Student: The target is the histidine kinase FilI from Methanothrix harundinacea: RDRLLSASAAASYSLLVNYDIDQIIIDVLQLLGEAVEADRAYIFENQTVDGEVLMSQRYEWTKGEVEPQINNPVLQSLPYHPDSSTFYEIISRGRPYVGLVKDLPESERAYLAPQGIVSILIVPIFVEDRLWGFIGFDDCHRERFWSNGEISVLQVAAGSIGGAFIR

The starting binder is a nanobody: DVQLVESGGGLVQPGGSLRLSCAASGFTFSRYTVGWFRQAPGKEREFIGAISGSGGSTYYAVSEKGRFTISRDNSKNTLYLQMNSLRPEDTAVYYCAADYYWTDSYDYDYWGQGTLVTVSS

Co-folded model of the target and the binder:
Amino acid sequence: RDRLLSASAAASYSLLVNYDIDQIIIDVLQLLGEAVEADRAYIFENQTVDGEVLMSQRYEWTKGEVEPQINNPVLQSLPYHPDSSTFYEIISRGRPYVGLVKDLPESERAYLAPQGIVSILIVPIFVEDRLWGFIGFDDCHRERFWSNGEISVLQVAAGSIGGAFIR
Amino acid sequence: DVQLVESGGGLVQPGGSLRLSCAASGFTFSRYTVGWFRQAPGKEREFIGAISGSGGSTYYAVSEKGRFTISRDNSKNTLYLQMNSLRPEDTAVYYCAADYYWTDSYDYDYWGQGTLVTVSS
């Protein structure tokens, strides 16, 4: 817990003082991912095309031998499928999305299971009160439990990331 | 019409044991994380532990330190809490709760009304 608080503080400071947002975001993902002992940490950005909100992976950090997904074309311009999935409804209201992949609806498992994800945590990123995208963390090995304390600290970090994208 | 109904509370002497049950209806029980919480008078509600939909994973708050065991029987739509070595500070109203997501302090979607456990001489 102290590691995560320290990592979140360091990430927030780094986002405030540096100019190269792309490199800083990658460093922040590594810092947070290591602190929570995740296998992947990543950021998706939303875009609206003909009235439909789509998500695309923009940044990724992976631990060691874990297969990167940054070049996976399935994760670009991916629709949220709000008629068959509650994911968008949950995160657009500011709520974290947390779960074991085996217990999630098929529409979500279809994208998550092929990536080798066992347990997932998603925290929304808001910019000027709009759902800009999200930061996510994967455990690819365990049915890992994500504590409310971890989630709360990561929600603060997501706010700092959103603040950096304003600038 | 989702219902979670706790039972098994009551008065017990220090050092004793008690088994709580939570009967669930109105939803697909096996798809939900179910957990136990408690609230002592004048205190914040406290997470005790949770068990995954399949029953394959359990998580316990550090404060319980092996005195409590959570189990579920999906064929009977029932969640259980076995409490051993009870202490006066375990006196509280005990709640079962169900949520789709695997977490410890997430606002669970469904809650029971609670059952009172009193540990006193």

What is the site like?

Tutor: It combines the target's hydrophobic P96, V98, L100, F145 and I151 with charged K102, D103 and E143 and polar N148 and Q155. Numbering runs sequentially along each chain, without an antibody scheme. All structures and binding effects here are computed, not measured.

Student: So if I introduce G53→H, Y59→M, Y101→M and W102→M into the nanobody, does binding go down?

Tutor: No, predicted binding stays equally poor. Neither this design nor the start settles into a reliable pose, so there are no contacts to compare. The start remains the incumbent, the design we build on.

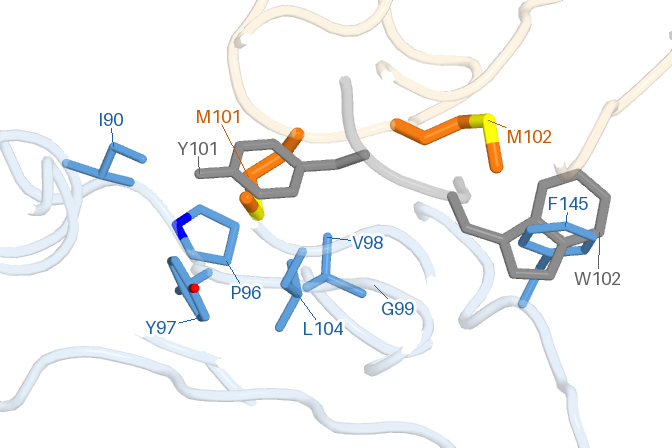
Y101→M and W102→M near the target's I90, V98 and F145, with old side chains gray, new ones orange and target residues blue. In every panel, a dashed line is a polar contact in that particular model; some don't hold up in repeat predictions, and the text doesn't count them.

Student: What would you expect from G53→T, D99→S, Y100→R and S105→Y?

Tutor: Expect far stronger binding; this becomes the incumbent. A defined pose appears, with T53 in CDR2 hydrogen-bonding to the target's D103. In CDR3, Y105 lies against the target's P96, N148 and I151 and hydrogen-bonds to Q155. S99 and R100 make no lasting contact but might shape the loop, so no single mutation gets the credit.

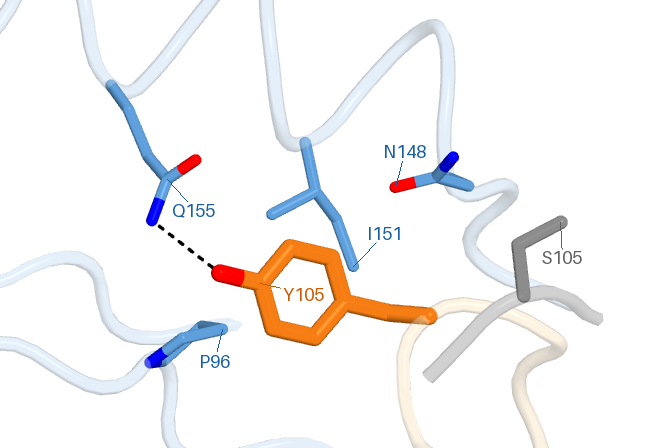
S105→Y with the target's P96, N148, I151 and Q155.

Student: Do T33→A, Y105→W and D107→E loosen the hold?

Tutor: Probably, according to the prediction. W105 still meets the target's P96, N148 and I151 but loses Q155, plausibly because tryptophan lacks tyrosine's hydroxyl. Binder positions 33, in CDR1, and 107, in CDR3, have no stable contact before or after.

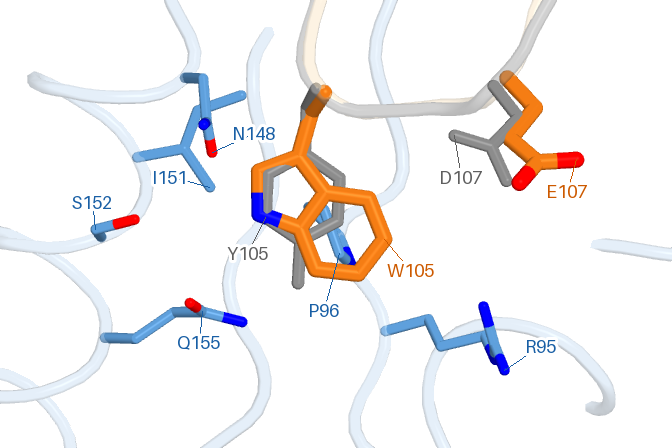
Y105→W and D107→E with the target's P96, N148, I151 and Q155.

Student: If I make T53→Y, G56→N and Y59→V in CDR2, does binding drop?

Tutor: Yes, predicted binding drops sharply. Y53 keeps the bond to the target's D103 and also reaches L100 and K102, while N56 loses glycine's faint touch on E143. V59 still meets the target's F145, but the binder's framework F47 no longer does. The binder's S54 switches its bond from K102 to E143, and S57 loses its own to E143. The changed sizes may shift the whole loop.

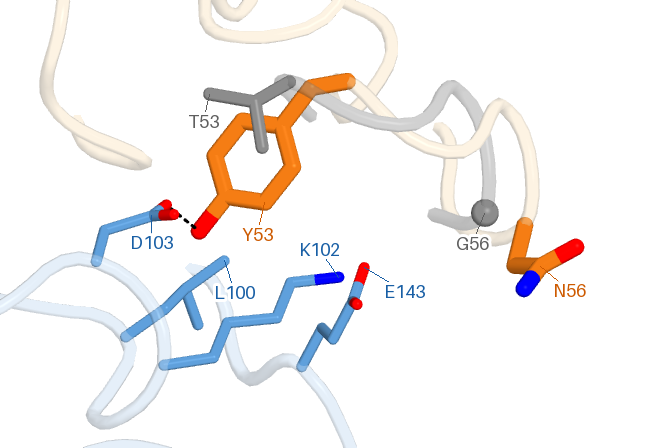
T53→Y and G56→N with the target's L100, K102, D103 and E143.

Student: What should I expect from T33→A with S57→Y?

Tutor: Expect slightly weaker binding. S57 in CDR2 hydrogen-bonds to the target's E143, whereas tyrosine lies along R142, E143 and R144 without that bond, and neighbouring bonds rearrange. Broader contact may not repay a well-placed hydroxyl. A33 stays uninvolved.

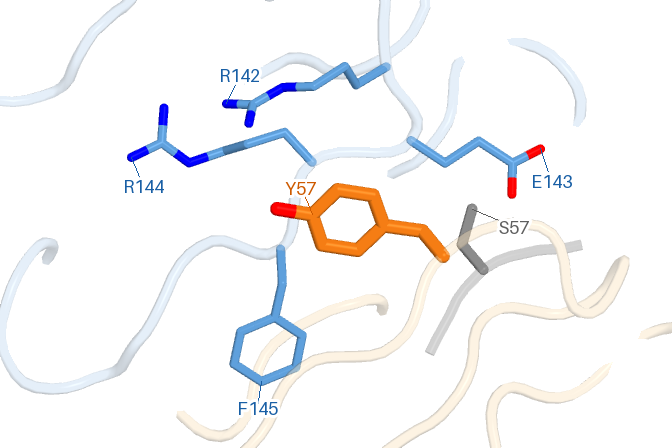
S57→Y with the target's R142, E143, R144 and F145.

Student: Do T33→A, S99→T and Y108→F reduce the hold?

Tutor: Yes, the predicted hold is far weaker, and no dependable pose remains. None of these positions steadily touches the target in the incumbent, so contacts don't explain it. Threonine's extra methyl group might disturb the shape of CDR3.

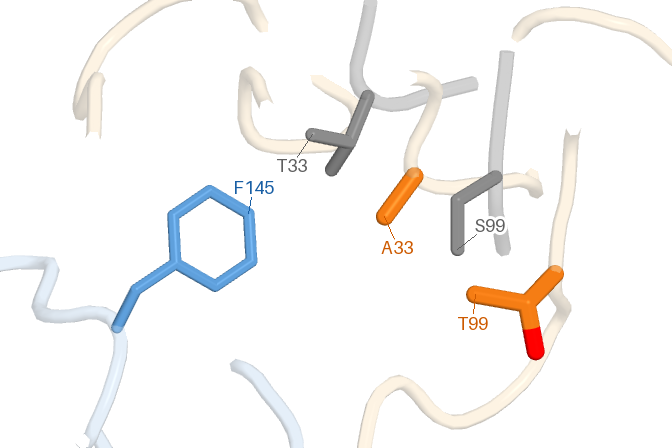
T33→A and S99→T with the target's F145.

Student: And with T33→A, R100→T and Y108→F, does binding go down?

Tutor: No, predicted binding rises slightly, making this the incumbent. These positions lack stable target contacts before and after, so the effect may be indirect. The previous design shares two of these mutations, which casts suspicion on its T99, though it also differs at position 100.

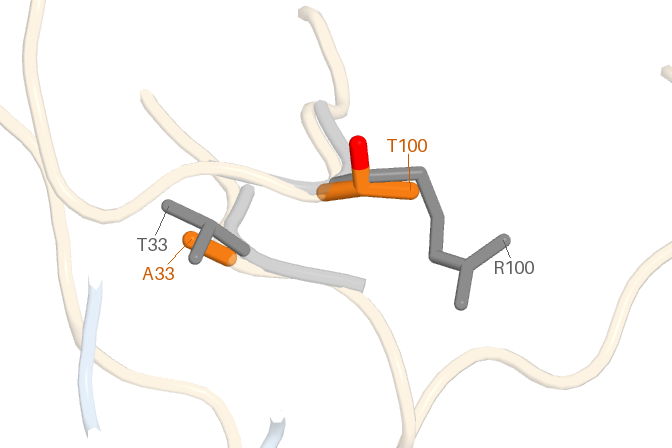
T33→A and R100→T, with no target residue near enough to draw.

Student: What would A33→H, T100→K and F108→Y do?

Tutor: Expect roughly unchanged binding, so the incumbent stays. Unlike alanine, H33 reaches the target's D103 with a hydrogen bond, and the binder's Y101 settles against V98. However, the binder's S52 loses its bond to E143, perhaps cancelling the gains. K100 and Y108 find no lasting partner.

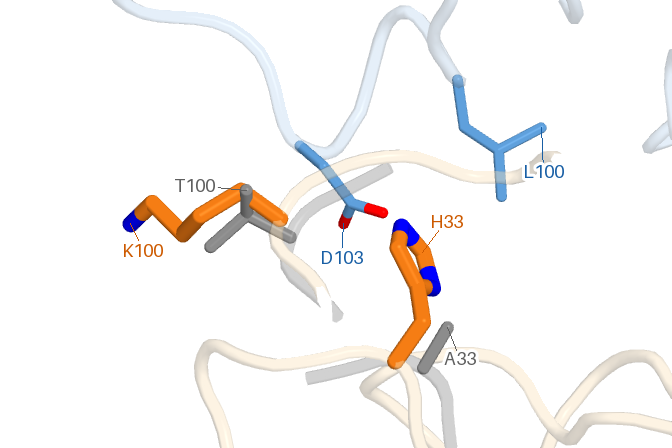
A33→H and T100→K with the target's L100 and D103.

Student: Do S52→T, T100→R and F108→Y weaken the grip?

Tutor: Yes, the modelled grip is weaker. T52 in CDR2 keeps serine's bond to the target's E143 and adds contact with L100, but the binder's W102 loses its bond to the E143 backbone. The added methyl may crowd this spot. R100 and Y108 make no stable contact, yet could share the blame.

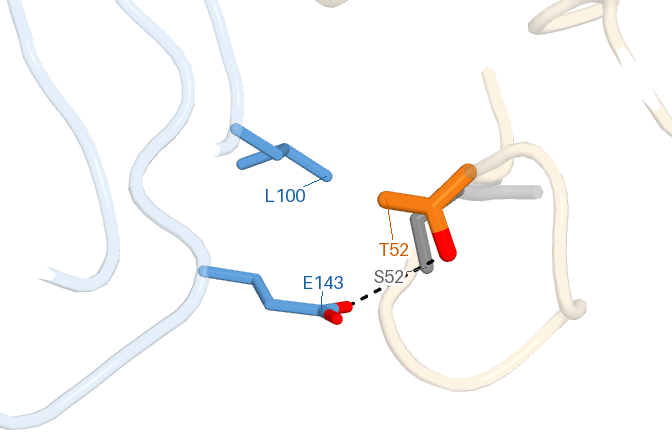
S52→T with the target's L100 and E143.

Student: If I combine S57→T with T100→R and F108→Y, does binding fall?

Tutor: Yes, it is predicted to fall slightly. In this incumbent S57 simply rests against the target's E143; T57 does so too and adds a hydrogen bond. Contacts don't explain the dip, which could come from reverting binder positions 100 and 108.

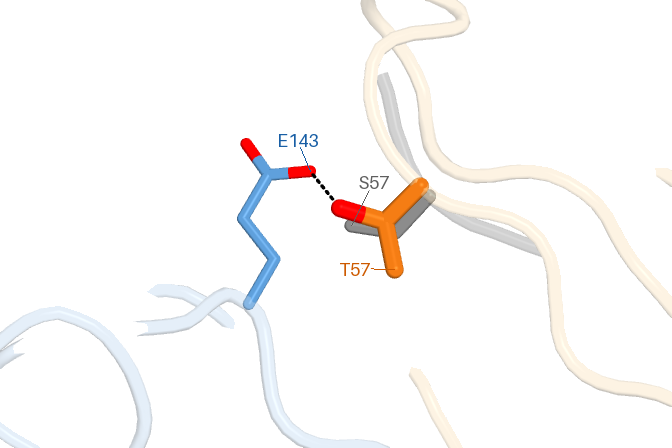
S57→T with the target's E143.

Student: What would you expect from T100→R, Y101→L and F108→Y?

Tutor: Expect far weaker binding. Y101 in CDR3 only grazes the target's I90 and V98, whereas leucine sits against both, and R100 brushes the target's T86. The two previous designs carry the same reversions and lose less, which implicates L101. Its contacts offer no explanation, but the aromatic ring may support the loop.

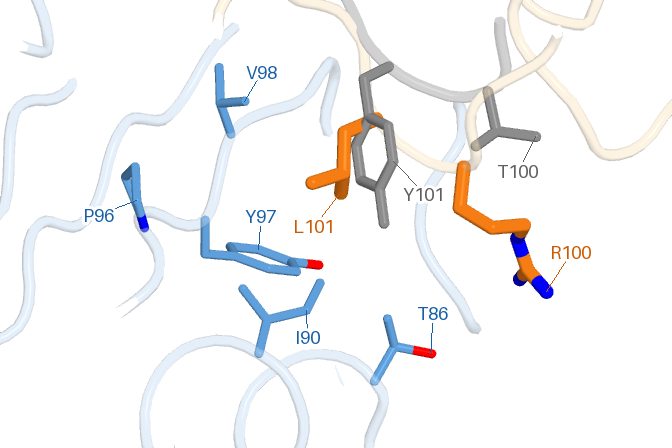
Y101→L and T100→R with the target's T86, I90 and V98.

Student: Do A33→H and T53→D reduce the hold?

Tutor: No, the predicted hold becomes firmer, and this is the new incumbent. D53 trades threonine's hydrogen bond to the target's D103 for a salt bridge with its K102, while H33 now bonds to D103. The binder's Y106 gains a bond to the V98 backbone, though its S52 and S54 lose their bonds to E143 and K102.

H33 brings no net gain in its earlier combination, so the pairing may matter: each of two adjacent, opposite target charges gets a partner. That apparently outweighs placing D53 near the similarly negative D103.

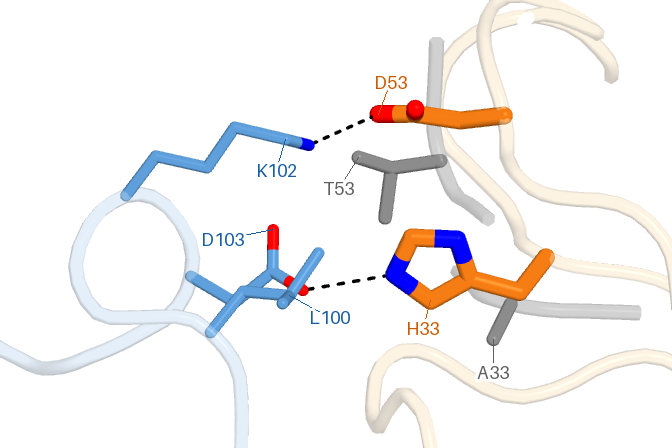
T53→D and A33→H with the target's L100, K102 and D103.

Student: If I introduce Y59→M and D104→N, does binding go down?

Tutor: Yes, predicted binding falls steeply and the pose becomes uncertain. In the incumbent, Y59 leans on the target's F145, while D104 in CDR3 fits against F145, S147 and N148 and bonds to the N148 backbone. Methionine gives up the aromatic ring, and asparagine is a weaker hydrogen-bond acceptor than aspartate. Either or both could be responsible.

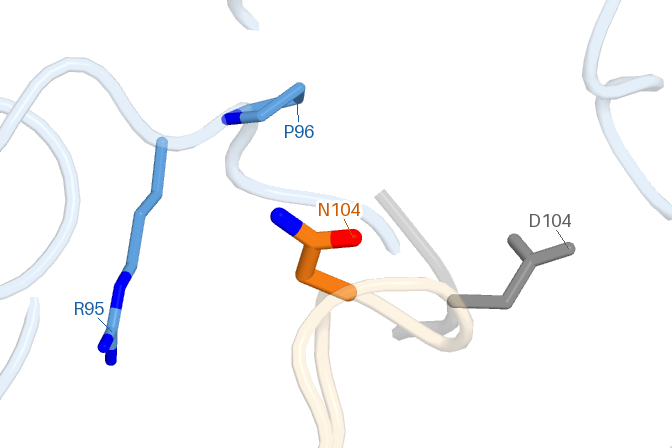
D104→N with the target's R95 and P96, the old binder overlaid on the new pose.

Student: What would Y105→T alone do?

Tutor: Expect about the same binding, so the incumbent stays. Threonine loses the target's P96 and the bond to Q155, but still touches N148 and I151 and gains a hydrogen bond to N148. The binder's D104 also sits less closely against N148. The new bond may compensate, suggesting that a ring is optional here.

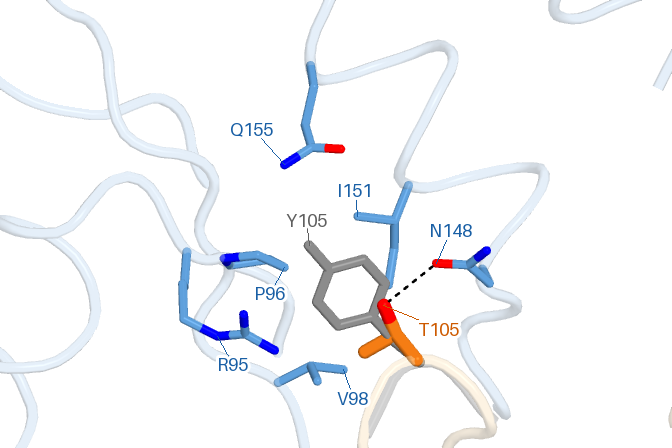
Y105→T with the target's P96, N148, I151 and Q155.

Student: Which design comes out best overall?

Tutor: The one carrying T33→H, G53→D, D99→S, Y100→T, S105→Y and Y108→F, which has a confident interface and far better predicted binding than the start: DVQLVESGGGLVQPGGSLRLSCAASGFTFSRYHVGWFRQAPGKEREFIGAISDSGGSTYYAVSEKGRFTISRDNSKNTLYLQMNSLRPEDTAVYYCAASTYWTDYYDFDYWGQGTLVTVSS

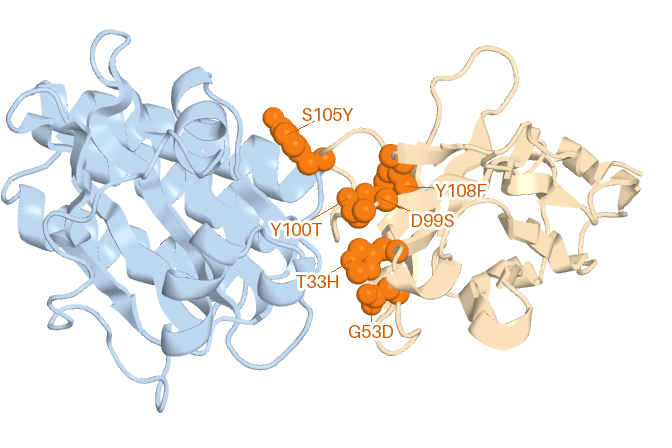
The whole final complex, with the target pale blue, the binder pale orange and side chains that differ from the start as orange spheres.

Student: So what does this target want from a binder?

Tutor: The predictions favor aromatics around the target's F145, supplied by the binder's F47, Y59 and W102. They favor a CDR3 that hydrogen-bonds to the target's backbone: W102 to E143, T103 to W146, D104 to N148, and Y106 to P96 and V98. At the charged patch, they favor an acid at binder position 53 for K102, histidine at 33 for D103, and small serines at 52 and 57 near E143. Position 105 suits a hydroxyl-bearing tyrosine or threonine, probably more than tryptophan.

They disfavor designs that add bulk at 52 or 53, remove the rings at 59 or 101, neutralize D104 or put threonine at 99. Those warnings all come from combined mutations, so each is an inference, but extra contact alone does not reliably improve predicted binding.